Nanobody variants against a DUF1871 family protein from Macrococcus

The target is a DUF1871 family protein from Macrococcus: MNAAFNIELYKLLADWNPMDFEDKTMADQEIYDCMDIIHQKKEREETIHDIQSVYQYAFDKAPAYDEVARILNQVEQLNQTCEI

The starting nanobody, numbered sequentially along the chain: EVQLVESGGGLVQPGGSLRLSCAASGFDFRITMLSWVRQAPGKGLEWVATIRPIRNKTYYVDSVKGRFTISRDNAKKSLYLQMNSLRAEDTAVYYCARVVRRRTALGDTPVIAHRGQGTLVTVSS

Folding the sequences together gives this model.
Amino acid sequence: MNAAFNIELYKLLADWNPMDFEDKTMADQEIYDCMDIIHQKKEREETIHDIQSVYQYAFDKAPAYDEVARILNQVEQLNQTCEI
Amino acid sequence: EVQLVESGGGLVQPGGSLRLSCAASGFDFRITMLSWVRQAPGKGLEWVATIRPIRNKTYYVDSVKGRFTISRDNAKKSLYLQMNSLRAEDTAVYYCARVVRRRTALGDTPVIAHRGQGTLVTVSS
Repeated sequence: MNAAFNIELYKLLADWNPMDFEDKTMADQEIYDCMDIIHQKKEREETIHDIQSVYQYAFDKAPAYDEVARILNQVEQLNQTCEI
Repeated sequence: EVQLVESGGGLVQPGGSLRLSCAASGFDFRITMLSWVRQAPGKGLEWVATIRPIRNKTYYVDSVKGRFTISRDNAKKSLYLQMNSLRAEDTAVYYCARVVRRRTALGDTPVIAHRGQGTLVTVSS
């Protein structure tokens, strides 16, 4: 619902680029799937595993648990600055 | 090395029940999409059921809805298929499968990355 937050969330996930694609739009569907997962606001551990599973299905490779945990910290910081 | 080992198949009368098990190793089970597929004698592979890591969401082919239940136990790295009200047309070799996406010109499709050796289910009087 917060358009400014969603714009910044997309940028954060695209810049993260855990599959290291030269063309960062190669993972746009997965980024939107991860945004949906984050918006569900489930438990942190469940959210990390769900994000990993998006990449595992899409690319037969997933970012490490700790790597996802670090990106979620950045999402939380973004959320605090964009709250309405 | 990815390993998937199915068990629990056998001979059962129509209307009976069986529970299939699949022991998995060599991949991160918790985050993996898993399916049961089957192959009837002389036929191609038919998708039966899928369980997604996200919320353990399940999907079934119409012919087994209400009769079969897919489930998983992440602690035991095991996938299950409970089969009730079995019919002769359920006779097949059943395979546990690790599933990934393949992009094609017509869109994205799920494909089998690995499967086990299978377990035979025979439904016969």

All structures and binding effects described here come from computation, and none has been measured.

Trial 1 makes two edits to the binder, I31Q in CDR1 and P53Q in CDR2, and predicted affinity decreases sharply. In the starting design, I31 lies against the target's helical residues H49, Q52, S53 and Q56, while P53 rests on target S53. The variant cannot be placed on the target with confidence, so its contacts are unknown. Two flexible, polar glutamines may be poor substitutes for compact nonpolar side chains. The starting design remains the current lead.

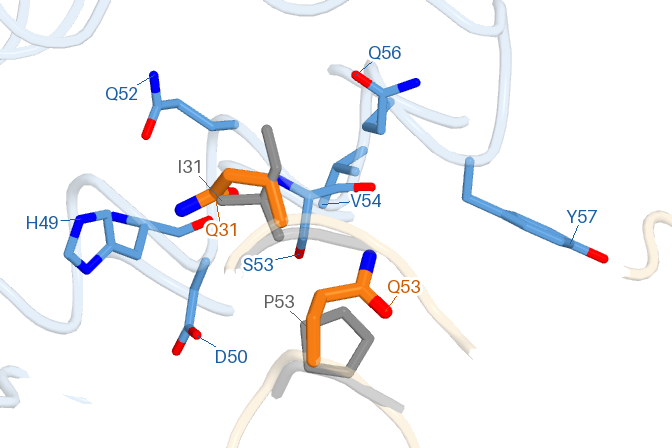
I31Q and P53Q overlaid on the earlier pose near target H49, Q52, S53 and Q56, with old side chains gray, new ones orange and target residues blue. Only one of the repeated predictions is pictured each time, with dashes for its possible hydrogen bonds; some don't hold up in repeat predictions, and the text doesn't count them.

Trial 2, R103S in CDR3, gives a large predicted loss. The binder's R103 forms a salt bridge with target E30 and a hydrogen bond to the backbone of target M26. No reliable pose emerges for the variant, but serine has neither the charge nor the reach of arginine, which probably explains the result.

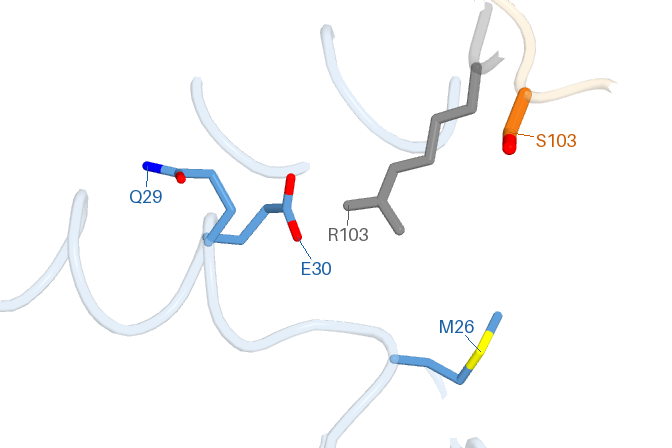
R103S overlaid on the earlier pose, with target M26, Q29 and E30.

Trial 3 makes T32N in CDR1, and predicted affinity increases. Threonine only grazes target Q56, whereas asparagine packs against it. Asparagine branches one carbon farther from the backbone, and that extra reach plausibly closes a small gap. The T32N variant becomes the current lead.

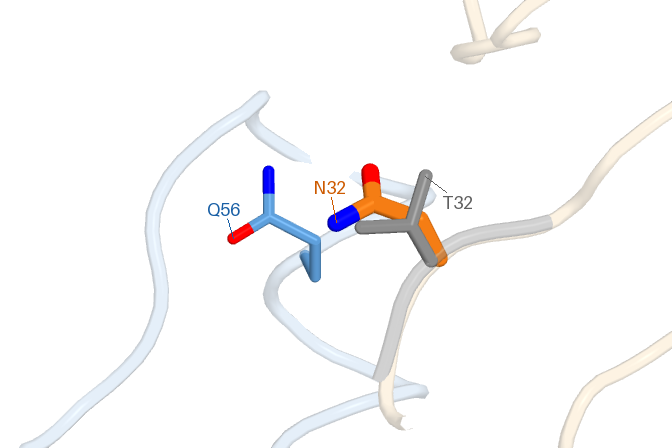
T32N beside target Q56.

Trial 4 combines R30K in CDR1 with R103S, and the predicted loss is large. Lysine still lies against target H49 but lacks the hydrogen bond that arginine makes to it. S103 has no stable contact, so the links to target M26 and E30 are gone, and the binder's R101 also loses a hydrogen bond to the backbone of target A58. Given trial 2, R103S could be enough to account for the loss.

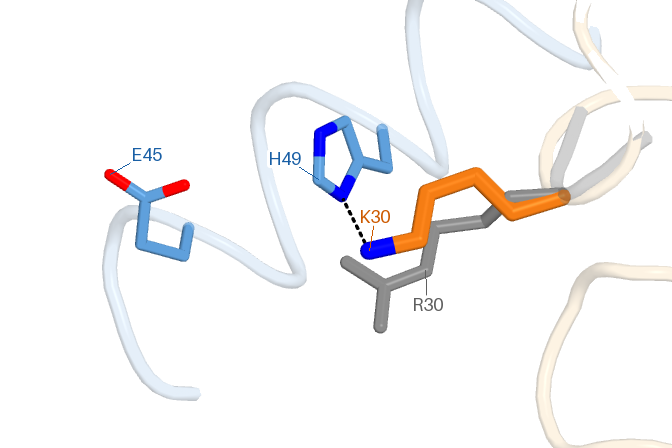
R30K with target E45 and H49.

Trial 5 pairs R55N in CDR2 with R101K in CDR3, for a predicted gain. R55 hydrogen bonds to target Q40, but it also puts a positive charge close to target K42. Neutral asparagine removes that likely repulsion and hydrogen bonds to K42 instead. K101 keeps most of what arginine does on the target: the salt bridge to E30, the backbone pairing with Y57, and the packing against Y57 and A58. The hydrogen bond to the A58 backbone goes, while the binder's R103 gains contact with target F59. Charge relief is an appealing explanation, although neither edit is tested alone. Both carry forward in the current lead.

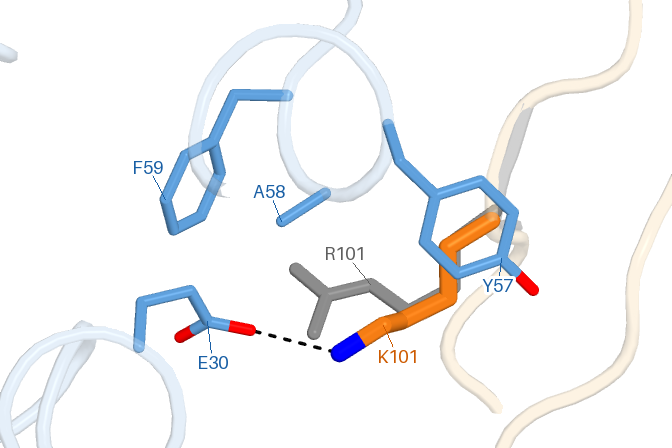
R101K with target E30, Y57, A58 and F59.

Trial 6 tries R30K with N32T, and predicted affinity decreases. In the current lead, R30 has a salt bridge to target E45 and a hydrogen bond to target H49. Lysine loses both and retains only the packing against H49. Threonine at 32 again hardly reaches target Q56. Because that edit undoes the predicted gain of trial 3, the result says little about the cost of lysine itself.

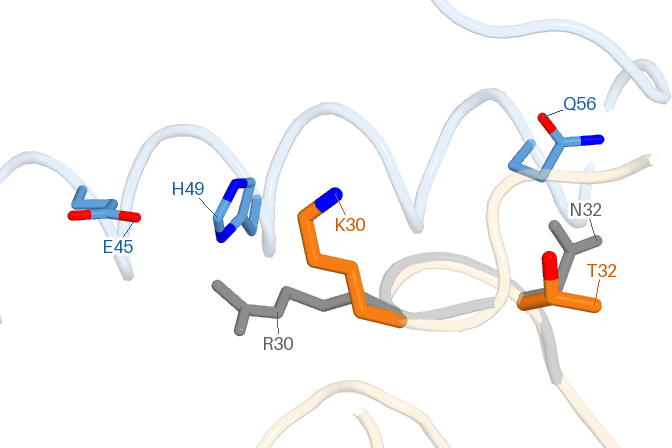
R30K and N32T with target E45, H49 and Q56.

Trial 7 introduces I54L in CDR2 and R98F in CDR3, and predicted affinity falls steeply. Beforehand, I54 sits against target I37 and D50, and R98 forms a salt bridge with target D60. The variant's pose is too uncertain to interpret. Phenylalanine cannot pair with a carboxylate, making R98F the stronger suspect, though the different branching of leucine may matter too.

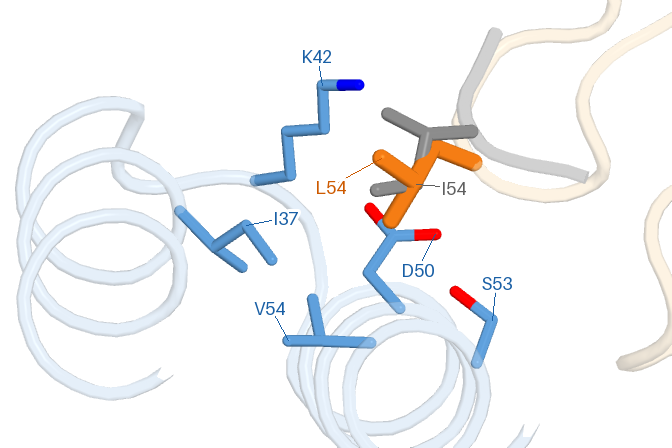
I54L among target I37, K42, D50, S53 and V54.

Trial 8 tests P53I alone and produces a large predicted loss. Proline rests on target S53, but isoleucine finds no lasting contact, and its neighbors rearrange. The binder's R52 gains a hydrogen bond to target S53, I54 trades target I37 for H49, and N55 lets go of target K42. Even R103 loses its contact with target F59. Proline restricts the backbone, so it may be holding CDR2 in a shape that suits this surface.

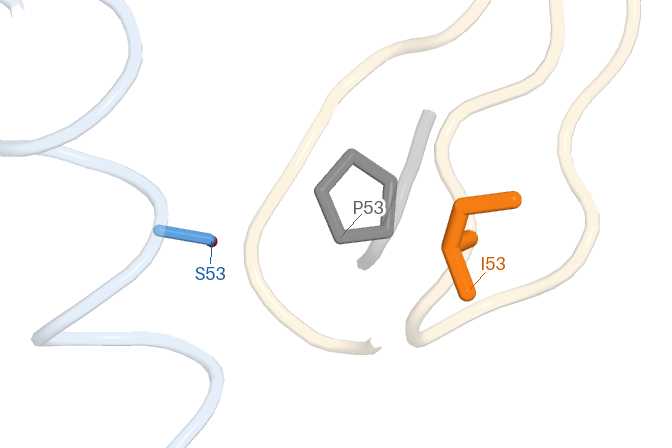
P53I beside target S53.

Trial 9, V100I in CDR3, leaves predicted affinity essentially unchanged. Both side chains lie against target D60, and the added carbon finds no new partner. The current lead keeps valine.

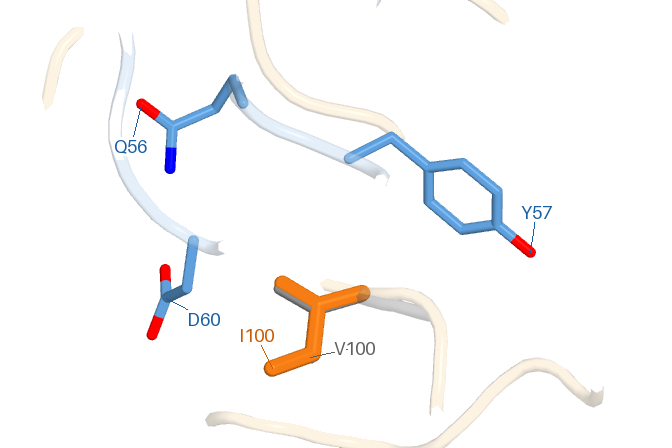
V100I with target Q56, Y57 and D60.

Trial 10 makes P110F in CDR3, with no appreciable predicted effect. Proline only brushes target Y57, while phenylalanine packs against it. An added aromatic contact might be expected to help, and the contacts do not explain why this one doesn't. P110 stays.

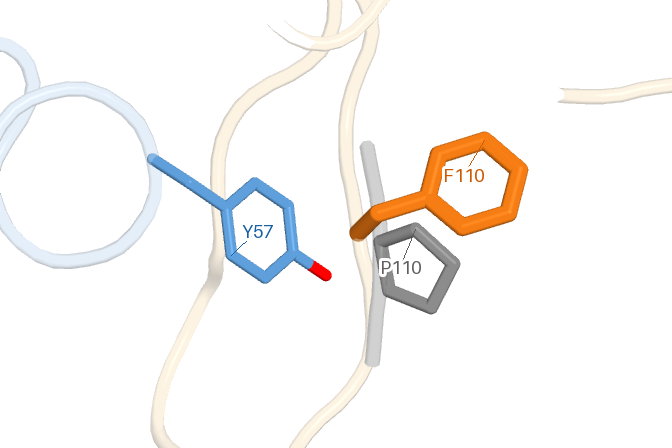
P110F beside target Y57.

Trial 11 combines R98N and V100S, and predicted affinity decreases greatly. Asparagine, shorter and uncharged, loses the salt bridge to target D60 and makes no consistent contact in its place. Serine still touches D60, as valine does. Elsewhere, the binder's R102 picks up a salt bridge to target D60 and a backbone pairing with target A58, and R30 pairs with target D50, yet these do not compensate. Together with trial 7, this suggests that the salt bridge from position 98 matters, although R98 is never edited alone.

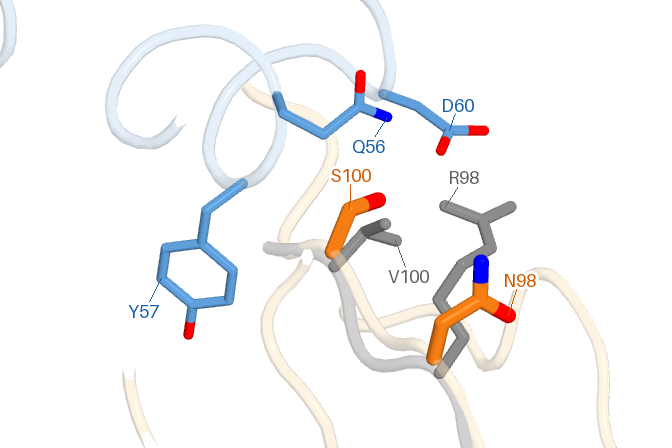
V100S and R98N with target Q56, Y57 and D60.

Trial 12 tries V100T, and predicted affinity holds about level. Threonine has nearly the shape of valine, with a hydroxyl replacing one methyl group, and it keeps the contact with target D60. Some polarity therefore seems acceptable here. The edit is not carried forward.

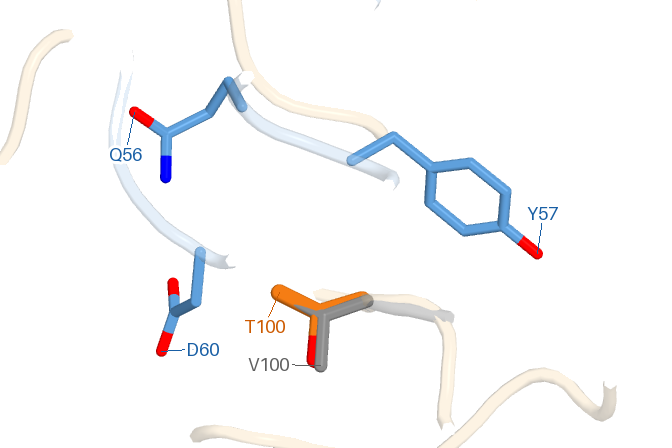
V100T with target Q56, Y57 and D60.

Trial 13, R30S, is predicted to be roughly neutral. Arginine's salt bridge to target E45 and its side-chain contacts with target H49 give way to a backbone hydrogen bond to H49. The binder's I54 also shifts from target I37 to S53. The arginine apparently contributes less than its contacts suggest, perhaps because water competes well for these polar groups. The current lead retains R30.

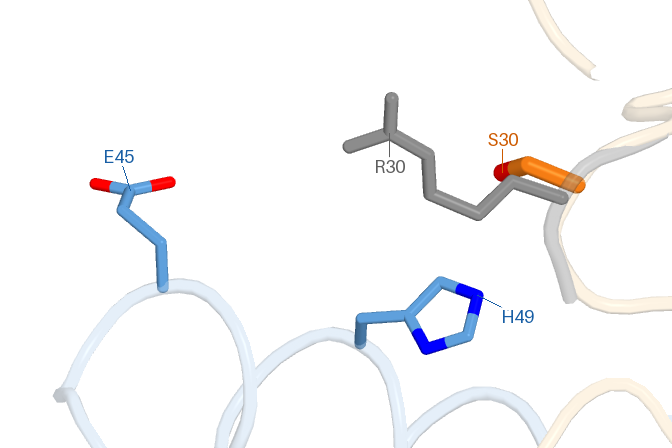
R30S with target E45 and H49.

Trial 14 puts N55R together with V100Y, and the result is a predicted loss. Arginine regains the hydrogen bond to target Q40, but gives up the one to target K42 and brings like charges together again. Tyrosine touches target Y57 as well as D60, while the binder's R103 loses contact with target F59. This fits the repulsion proposed in trial 5, though the bulky tyrosine could share the blame.

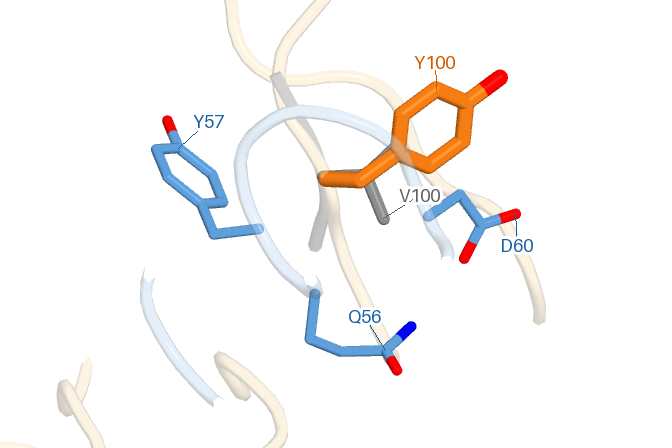
V100Y with target Q56, Y57 and D60.

Trial 15 makes I31Q and P110V, and predicted affinity drops a long way. Glutamine hydrogen bonds to target Q52 and stays against Q52 and Q56, but it loses isoleucine's contacts with target H49 and S53. Valine at 110, like proline, scarcely meets target Y57. The contact changes thus point to I31Q, where a new hydrogen bond seems a poor trade for broad packing along the helix.

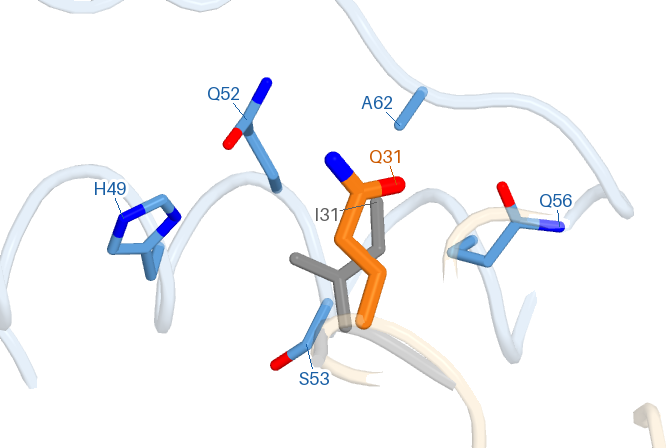
I31Q among target H49, Q52, S53, Q56 and A62.

Trial 16, N32F with V100L, decreases predicted affinity. Each new side chain keeps its predecessor's partner, target Q56 for position 32 and target D60 for position 100. However, the binder's R98 loses its salt bridge to D60. One or both larger residues may crowd that pair apart, which is a reason to check an edit's neighbors as well as its own contacts.

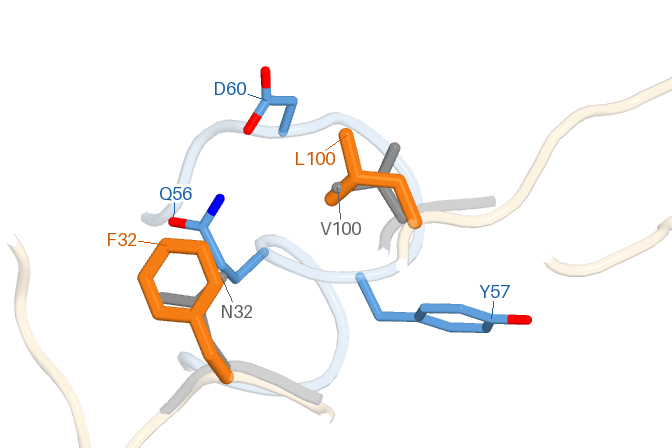
V100L and N32F with target Q56, Y57 and D60.

Trial 17 pairs R30T with V100Q and gives a predicted loss. Threonine behaves like the serine of trial 13: arginine's contacts are replaced by a backbone hydrogen bond to target H49, and the binder's I54 moves from target I37 to S53. Since that pattern is tolerated with serine, suspicion falls on V100Q. Glutamine still lies against target D60, however, so the contacts do not settle the cause.

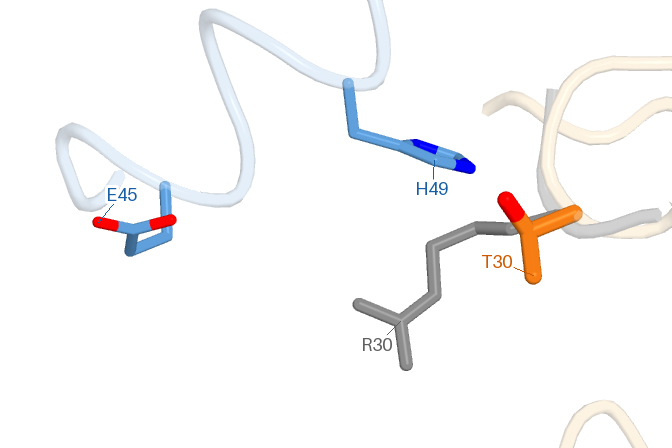
R30T with target E45 and H49.

Trial 18 combines M33A in CDR1 with I54W, and predicted affinity increases. Isoleucine touches only I37 and D50 on the target. Tryptophan keeps both, extends to the target's D33, S53, V54 and Y57, and hydrogen bonds through its backbone to target K42. The binder's N55 loses its own bond to K42, while R30 gains a salt bridge to target D50. Alanine preserves methionine's contact with target Y57. The broad indole ring probably covers this helical surface more fully, and the smaller alanine may leave room for it, but their effects are not separated. Both edits enter the current lead.

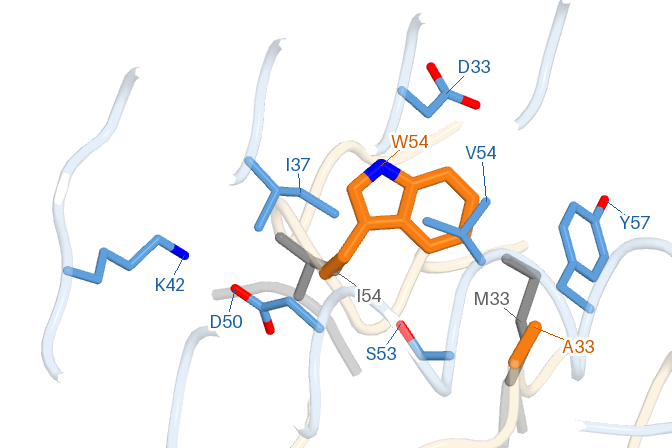
I54W and M33A among target D33, I37, K42, D50, S53, V54 and Y57.

The best design overall carries T32N, M33A, I54W, R55N and R101K. Its predicted affinity is far higher than that of the starting design, and its interface is modelled with confidence.

Its sequence is: EVQLVESGGGLVQPGGSLRLSCAASGFDFRINALSWVRQAPGKGLEWVATIRPWNNKTYYVDSVKGRFTISRDNAKKSLYLQMNSLRAEDTAVYYCARVVKRRTALGDTPVIAHRGQGTLVTVSS

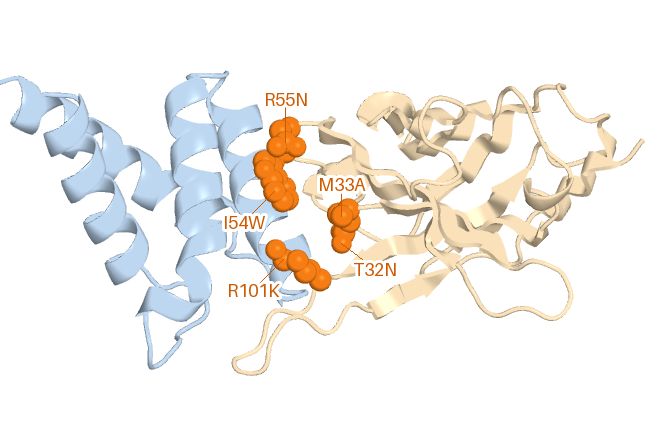
The whole final complex, with the target pale blue, the binder pale orange and side chains that differ from the start as orange spheres.

Against this target, the predictions favor long, positively charged CDR3 side chains facing two acidic residues. The binder's R103 and K101 pair with target E30, and R98 pairs with target D60. R103 has the most direct support, while the case for R98 rests on combined edits. Backbone hydrogen bonds from binder positions 101 to 103 also fasten the loop to target Y57 and A58.

In CDR1 and CDR2, the predictions favor close packing against the target's helices: nonpolar isoleucine at 31, asparagine at 32, proline at 53, and a large aromatic tryptophan at 54 accompanied by a small alanine at 33. A neutral residue appears preferable at 55, near target K42. There is more freedom at binder position 30, which accepts serine, and at 110, which accepts phenylalanine. Position 100 does about equally well with valine, isoleucine or threonine, all compact and beta-branched, while its other replacements appear only in paired edits with predicted losses.

The predictions argue against removing the binder's arginines at 98 and 103, giving up the proline at 53, putting glutamine at 31, placing positive charge beside target K42, or crowding the salt bridge to target D60.